# Mutating a minibinder against the chordin VWFC domain

The target is the VWFC domain of chordin from *Xenopus laevis*.

Target sequence: EGCFFDGDRSWKAAGTRWHPFVPPFGLIKCAICTCKGSTGEVHCEKVTCPKLSCTNPIRANPSDCCKQCP

Starting binder sequence: QTLSFTQKPREAYGGGEGGRAYRRIILFLIFLLMLQFDSLEDFKEALKKRKEIFKKEDPKLVKETAKEVFSEAYKSKEEAEEYLEEFEKVIQ

Backbone model:
């Protein structure tokens, strides 16, 4: 049971979650993919960032998808 | 409404459609990367740095994928159209 992810041309175990790796860009941290082992389908969706209550949100690392409060 | 796509197993595709499906998945993921920018100006700058990548792809596929992603990514139709228009200007 597993999925073949075309993006990095690798097999993924059923139920795994990963950030897709796409050369030459590297990891796409705003996407999260899951393997539905029963069908062999890979489902990828945009990461939903939490709503923040602060006035000056920042990314802890420039490559992070979501901001956080300092 | 979460922006998403599903990759089918290869045996579910028809004969020649596997290559186009692969290119569409790659473009979708690249467009998700582009959505990280806080402003139209930052988006335009990032796009200029990457335009050769988009120009090497099938122009019809690029435009179709951009249209799909931007229409789902932005909260207003006006904003989506603005980003799509600027995208098309830069990659020409």
């Amino acid at each position: 049971e597993g999925c073949f992810f075309d993006g990095d041309r690798s097999w993924k175990a059923a139920g795994t979650r990963w950030h897709p790796f796409v050369p030459p860009f590297g990891l796409i941290k705003c996407a999260i993919c899951t393997c539905k082992g029963s069908t062999g389908e890979v489902h990828c969706e945009k990461v939903t960032c939490p709503k923040l209550s602060c006035t000056n949100p920042i990314r802890a690392n420039p490559s992070d998808c979501c901001k956080q409060c300092p | 409404q979460t922006l998403s796509f599903t990759q089918k197993p290869r045996e579910a595709y028809g004969g020649g459609e596997g290559g186009r499906a692969y290119r569409r998945i790659i473009l979708f993921l690249i467009f998700l990367l582009m959505l990280q920018f806080d402003s139209l100006e930052d988006f335009k700058e990032a796009l200029k740095k990457r335009k050769e990548i988009f120009k090497k792809e099938d122009p019809k596929l690029v435009k179709e994928t951009a249209k799909e992603v931007f229409s789902e990514a932005y909260k207003s139709k006006e904003e989506a159209e603005e980003y799509l228009e600027e995208f098309e200007k830069v990659i020409q």

Nothing here has been assayed: all structures and effects on binding are a model's predictions.

## Q7N/L29I/I30F

In the starting parent, Gln7 hydrogen-bonds to the backbone of target Phe4 and Asp6 and pairs its own backbone with target Val42. On the binder's first helix, Leu29 touches target Phe5, Pro20 and Val22, and Ile30 touches target Phe25.

The predicted effect of Q7N/L29I/I30F on affinity is detrimental, and the parent stays. No reliable bound arrangement emerges, so contacts cannot show which mutation is responsible.

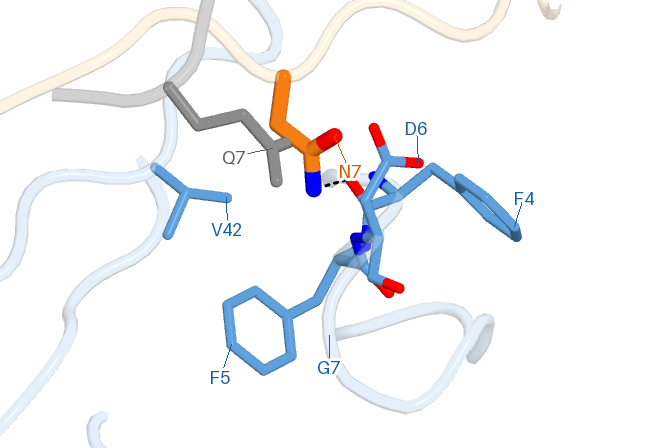
Q7N beside target Phe5, Asp6 and Val42, with the old side chain gray, the new one orange and target residues blue. These views use one predicted model apiece and draw its polar contacts as dashes; the description keeps to bonds found in a majority of the models.

## Y22I

Binder Tyr22, in the first helix, rests against target Asp6.

The Y22I mutant is predicted to perform better than the parent, and replaces it. Ile22 still touches target Asp6, while hydrogen bonds appear from binder Gln7 to that aspartate and from the binder's Phe5 backbone to target His43. The smaller side chain may let the binder's strand settle more favorably.

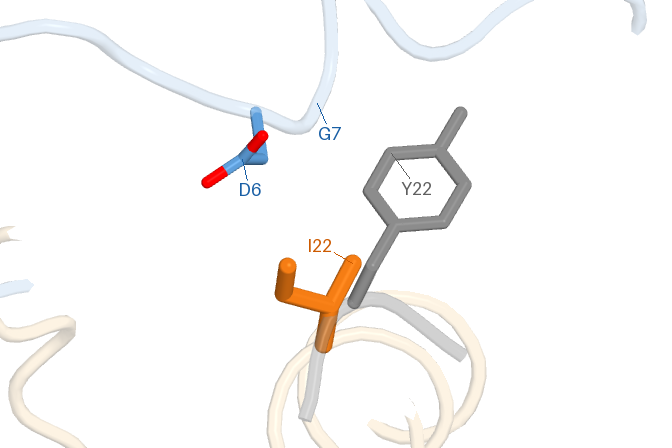
Y22I beside target Asp6 and Gly7.

## I26F/R50L/K56S

Binder Ile26 only grazes target Val22. In the binder's second helix, Arg50 lies against target Phe25, and Lys56 has no lasting target contact.

With I26F/R50L/K56S, the target is expected to find the binder an essentially unchanged partner, so the parent stays. Phe26 reaches target Val22 and Leu50 still meets target Phe25, but both recently gained hydrogen bonds disappear. Gains and losses may cancel.

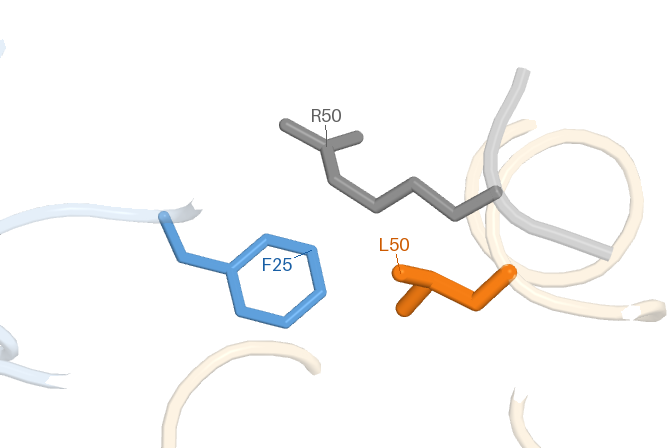
R50L beside target Phe25.

## R10K/L29M/D38L

Two binder loop residues form salt bridges, Arg10 with target Asp6 and Asp38 with target Arg59 and Lys67. Binder Leu29 sits against target Phe5, Pro20 and Val22.

The binder bearing R10K/L29M/D38L is predicted to stick less well than the parent and is dropped. Its placement on the target is uncertain. Leucine cannot form Asp38's salt bridges, a plausible cost, though the other mutations may contribute.

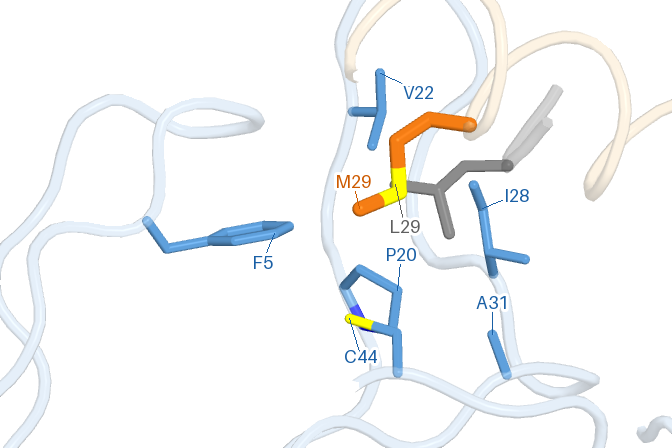
L29M with target Phe5, Pro20, Val22 and Cys44.

## T2N/I30Y

Thr2, in the binder's opening loop, touches target Glu45, while Ile30 leans on target Phe25.

Should the binder carry T2N/I30Y, its computed affinity rises sharply, making this the new parent. Asn2 hydrogen-bonds to the backbone of target Lys46. Tyr30 keeps the Phe25 contact and hydrogen-bonds to the backbone of target Pro23. Binder Ile53 and Phe54 now meet target Pro24 and Phe25, respectively, although Arg10 loses its salt bridge. Tyrosine probably suits this target loop by offering both a ring and a hydroxyl, but the two mutations share the credit.

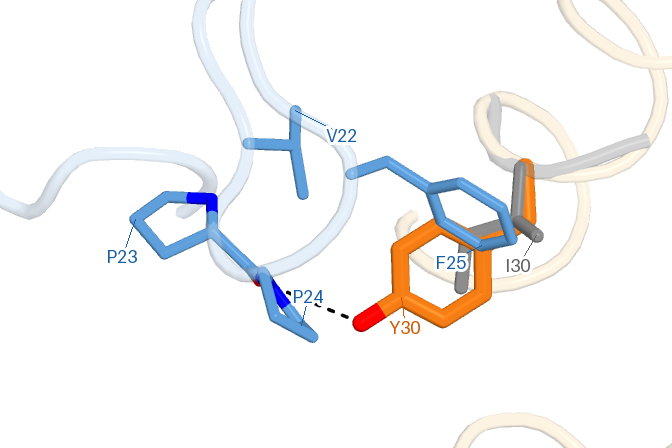
I30Y beside target Val22, Pro23, Pro24 and Phe25.

## N2R

Binder Asn2 holds the backbone of target Lys46 through a hydrogen bond.

N2R is predicted to leave the binder about as able to bind, and is not kept. Arg2 trades that bond for a salt bridge with target Glu45, apparently an even exchange.

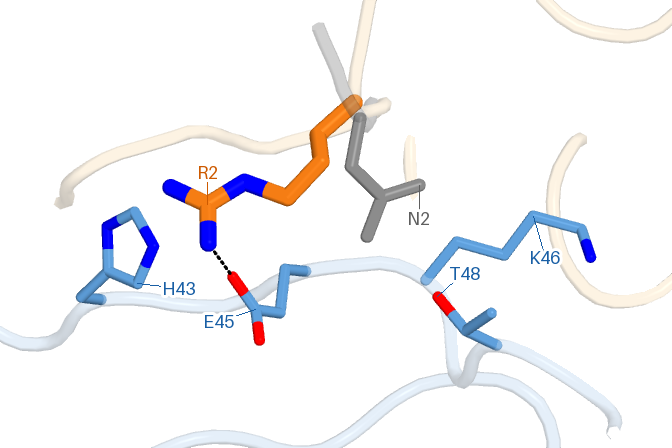
N2R beside target Glu45 and Lys46.

## Q7M/I26F/L33S

Binder Gln7 hydrogen-bonds to target Phe4, Asp6 and Val42. Along the first helix, Ile26 touches target Val22, and Leu33 touches target Phe25 and Ile28.

No appreciable effect on affinity is expected from Q7M/I26F/L33S, and the parent stays. Met7 retains only the backbone bond to target Val42 and touches target Phe5. Phe26 spreads across target Asp6, Gly7 and Val22, whereas Ser33 no longer reaches target Ile28. Added packing may offset the losses.

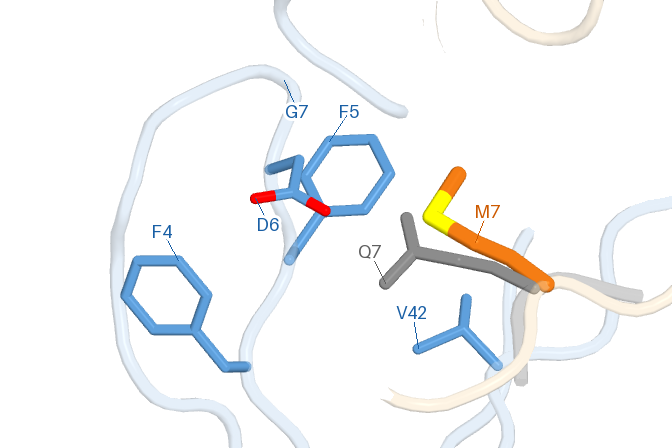
Q7M beside target Phe4, Phe5, Asp6 and Val42.

## I26F/F37Y

Binder Ile26 contacts target Val22, while Phe37, in a binder loop, has no regular partner on the target.

The I26F/F37Y mutant performs worse than the parent in the prediction and is discarded. Phe26 again spans target Asp6, Gly7 and Val22, and Tyr37 adds no stable contact. Binder Asn2 loses its hydrogen bond and Leu29 leaves target Phe5, suggesting that broader packing at position 26 can carry costs elsewhere.

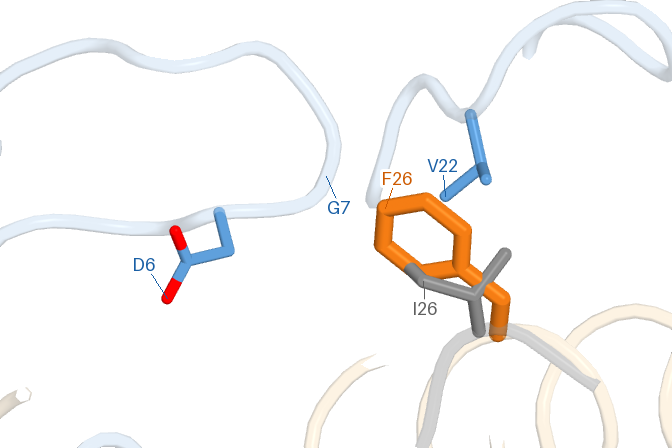
I26F beside target Asp6, Gly7 and Val22.

## Q7M/I25L/I26F

Binder Gln7 bonds to target Phe4, Asp6 and Val42, and Ile26 touches target Val22. Its helical neighbor Ile25 makes no consistent target contact.

With Q7M/I25L/I26F engineered in, the target is predicted to find the binder a tighter partner, and this mutant becomes the parent. Binder Leu25 and Phe28 both meet target Cys44. Met7 preserves the backbone pairing, and Phe26 makes its wider contacts. Since Q7M/I26F brings no gain alongside L33S, the benefit may come from adding Leu25, retaining Leu33, or both.

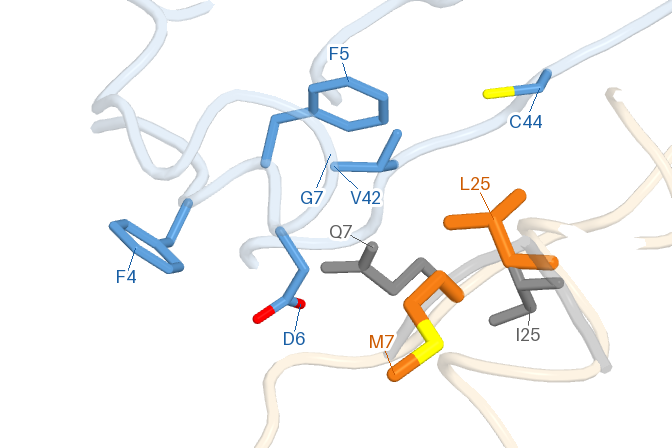
Q7M and I25L with target Phe5, Asp6, Val42 and Cys44.

## R50L/E85N

Binder Arg50 lies against target Phe25. Glu85, in the binder's fourth helix, does not steadily touch the target.

The binder bearing R50L/E85N is modelled as sticking far less well than the parent, which stays. Leu50 touches target Pro24 and Phe25, but the binder shifts, and its Leu3, Pro9 and Ile22 lose packing contacts. R50L seems the likelier cause, although it is not isolated and is tolerated in I26F/R50L/K56S. Its cost may depend on the surrounding sequence.

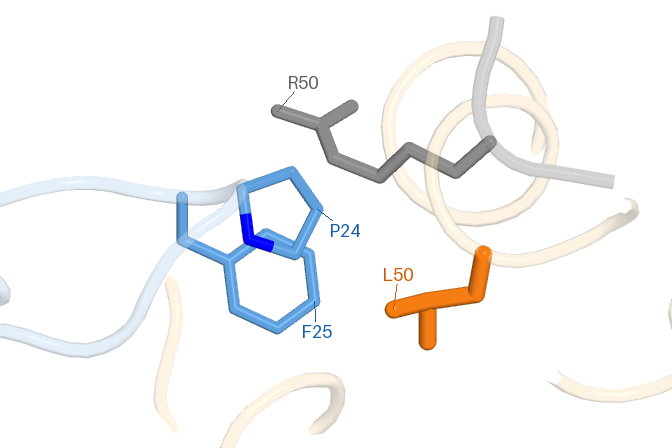
R50L beside target Pro24 and Phe25, with the parent superimposed on the mutant's position.

## G16A/F37Y

Gly16 and Phe37 occupy binder loops, and neither has a persistent target contact.

Should the binder carry G16A/F37Y, its predicted affinity holds about steady, and the parent is retained. Binder Arg10 regains its salt bridge with target Asp6, but neither new side chain engages the target, which probably explains the indifference.

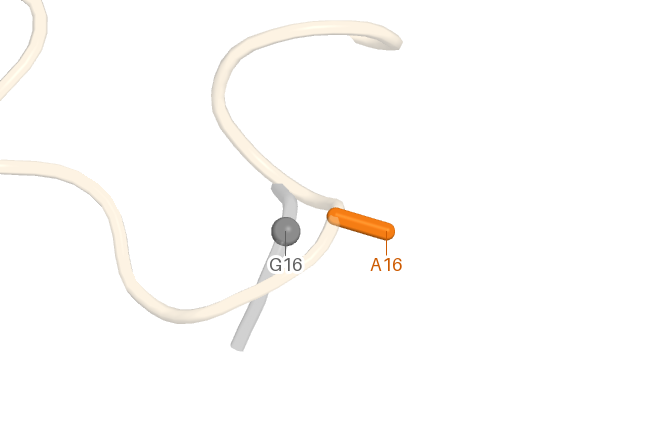
G16A, with no target residue near enough to draw.

## P9Y/Y30F

Pro9, just beyond the binder's strand, touches target Gly40 and Glu41. Binder Tyr30 contacts target Val22 and Phe25 and bonds to the Pro23 backbone.

P9Y/Y30F is expected to leave the binder less able to bind, and is set aside. Tyr9 merely brushes target Thr39 and Gly40. Phe30 keeps the ring contacts and adds target Ile28, but lacks the hydroxyl for the hydrogen bond. That loss, the poorer fit at position 9, or both may be responsible.

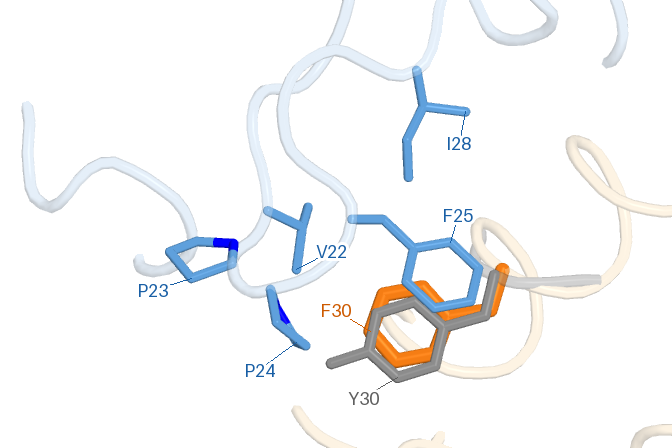
Y30F beside target Val22, Pro23, Phe25 and Ile28.

## Y30I/R50L/E78K

Binder Tyr30 and Arg50 both touch target Phe25, with Tyr30 also bonded to target Pro23. Glu78, in the fourth helix, has no stable target contact.

The computed effect of Y30I/R50L/E78K on affinity is strongly detrimental, so the parent stands. Leu50 still meets target Phe25, but Ile30 makes no lasting contact. The binder moves, losing Asn2's hydrogen bond and packing by Leu3 and Ile22. Changing two partners of one target loop may unsettle the wider interface.

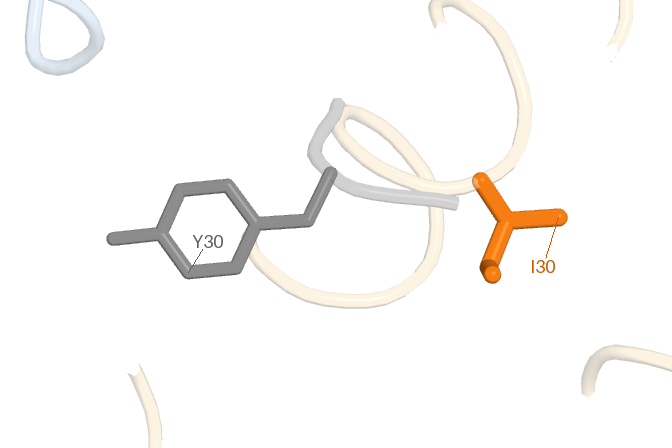
Y30I, with the parent superimposed on the mutant's position and no target residue near enough to draw.

## F5L/L33I

Binder Phe5 pairs its backbone with target Cys44, and binder Leu33 touches target Phe25 and Ile28.

The F5L/L33I mutant is predicted to perform on par with the parent and is not adopted. Both new residues keep these contacts, probably because backbone pairing needs no aromatic ring and isoleucine offers a nonpolar surface like leucine's.

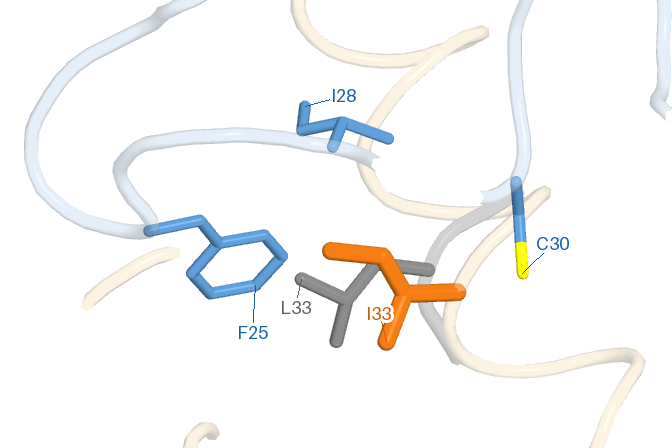
L33I beside target Phe25, Ile28 and Cys30.

## What this target wants from a binder

The best design carries T2N/Q7M/Y22I/I25L/I26F/I30Y. It is predicted to bind far better than the starting binder, with a confidently modelled interface.

Final sequence: QNLSFTMKPREAYGGGEGGRAIRRLFLFLYFLLMLQFDSLEDFKEALKKRKEIFKKEDPKLVKETAKEVFSEAYKSKEEAEEYLEEFEKVIQ

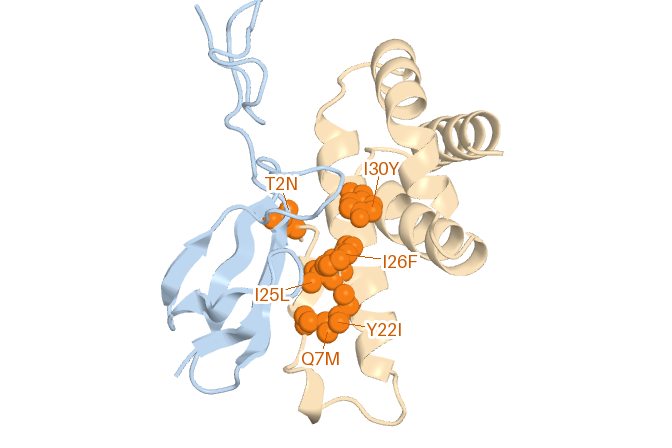
The final complex, with the target pale blue, the binder pale orange and the mutated side chains as orange spheres.

The predictions favor a binder whose backbone at positions 3, 5 and 7 pairs with target Lys46, Cys44 and Val42. Side chains along this stretch have some freedom: position 2 accepts asparagine or arginine, and position 5 phenylalanine or leucine.

On the first helix, they favor isoleucine over tyrosine at 22, and nonpolar Leu25, Phe28 and Leu29 against target Cys44. Met7 and Phe26 bring a predicted gain only in the combination with Leu25. The target's Val22–Phe25 loop is best served by binder Tyr30, with its ring and hydroxyl, supported by Leu33, Arg50, Ile53 and Phe54. Binder Asp38 supplies a negative charge for target Lys67.

The predictions argue against replacing Tyr30, putting leucine at 50, or disturbing Pro9, Leu29 and Asp38, although each warning rests on mutants with several changes.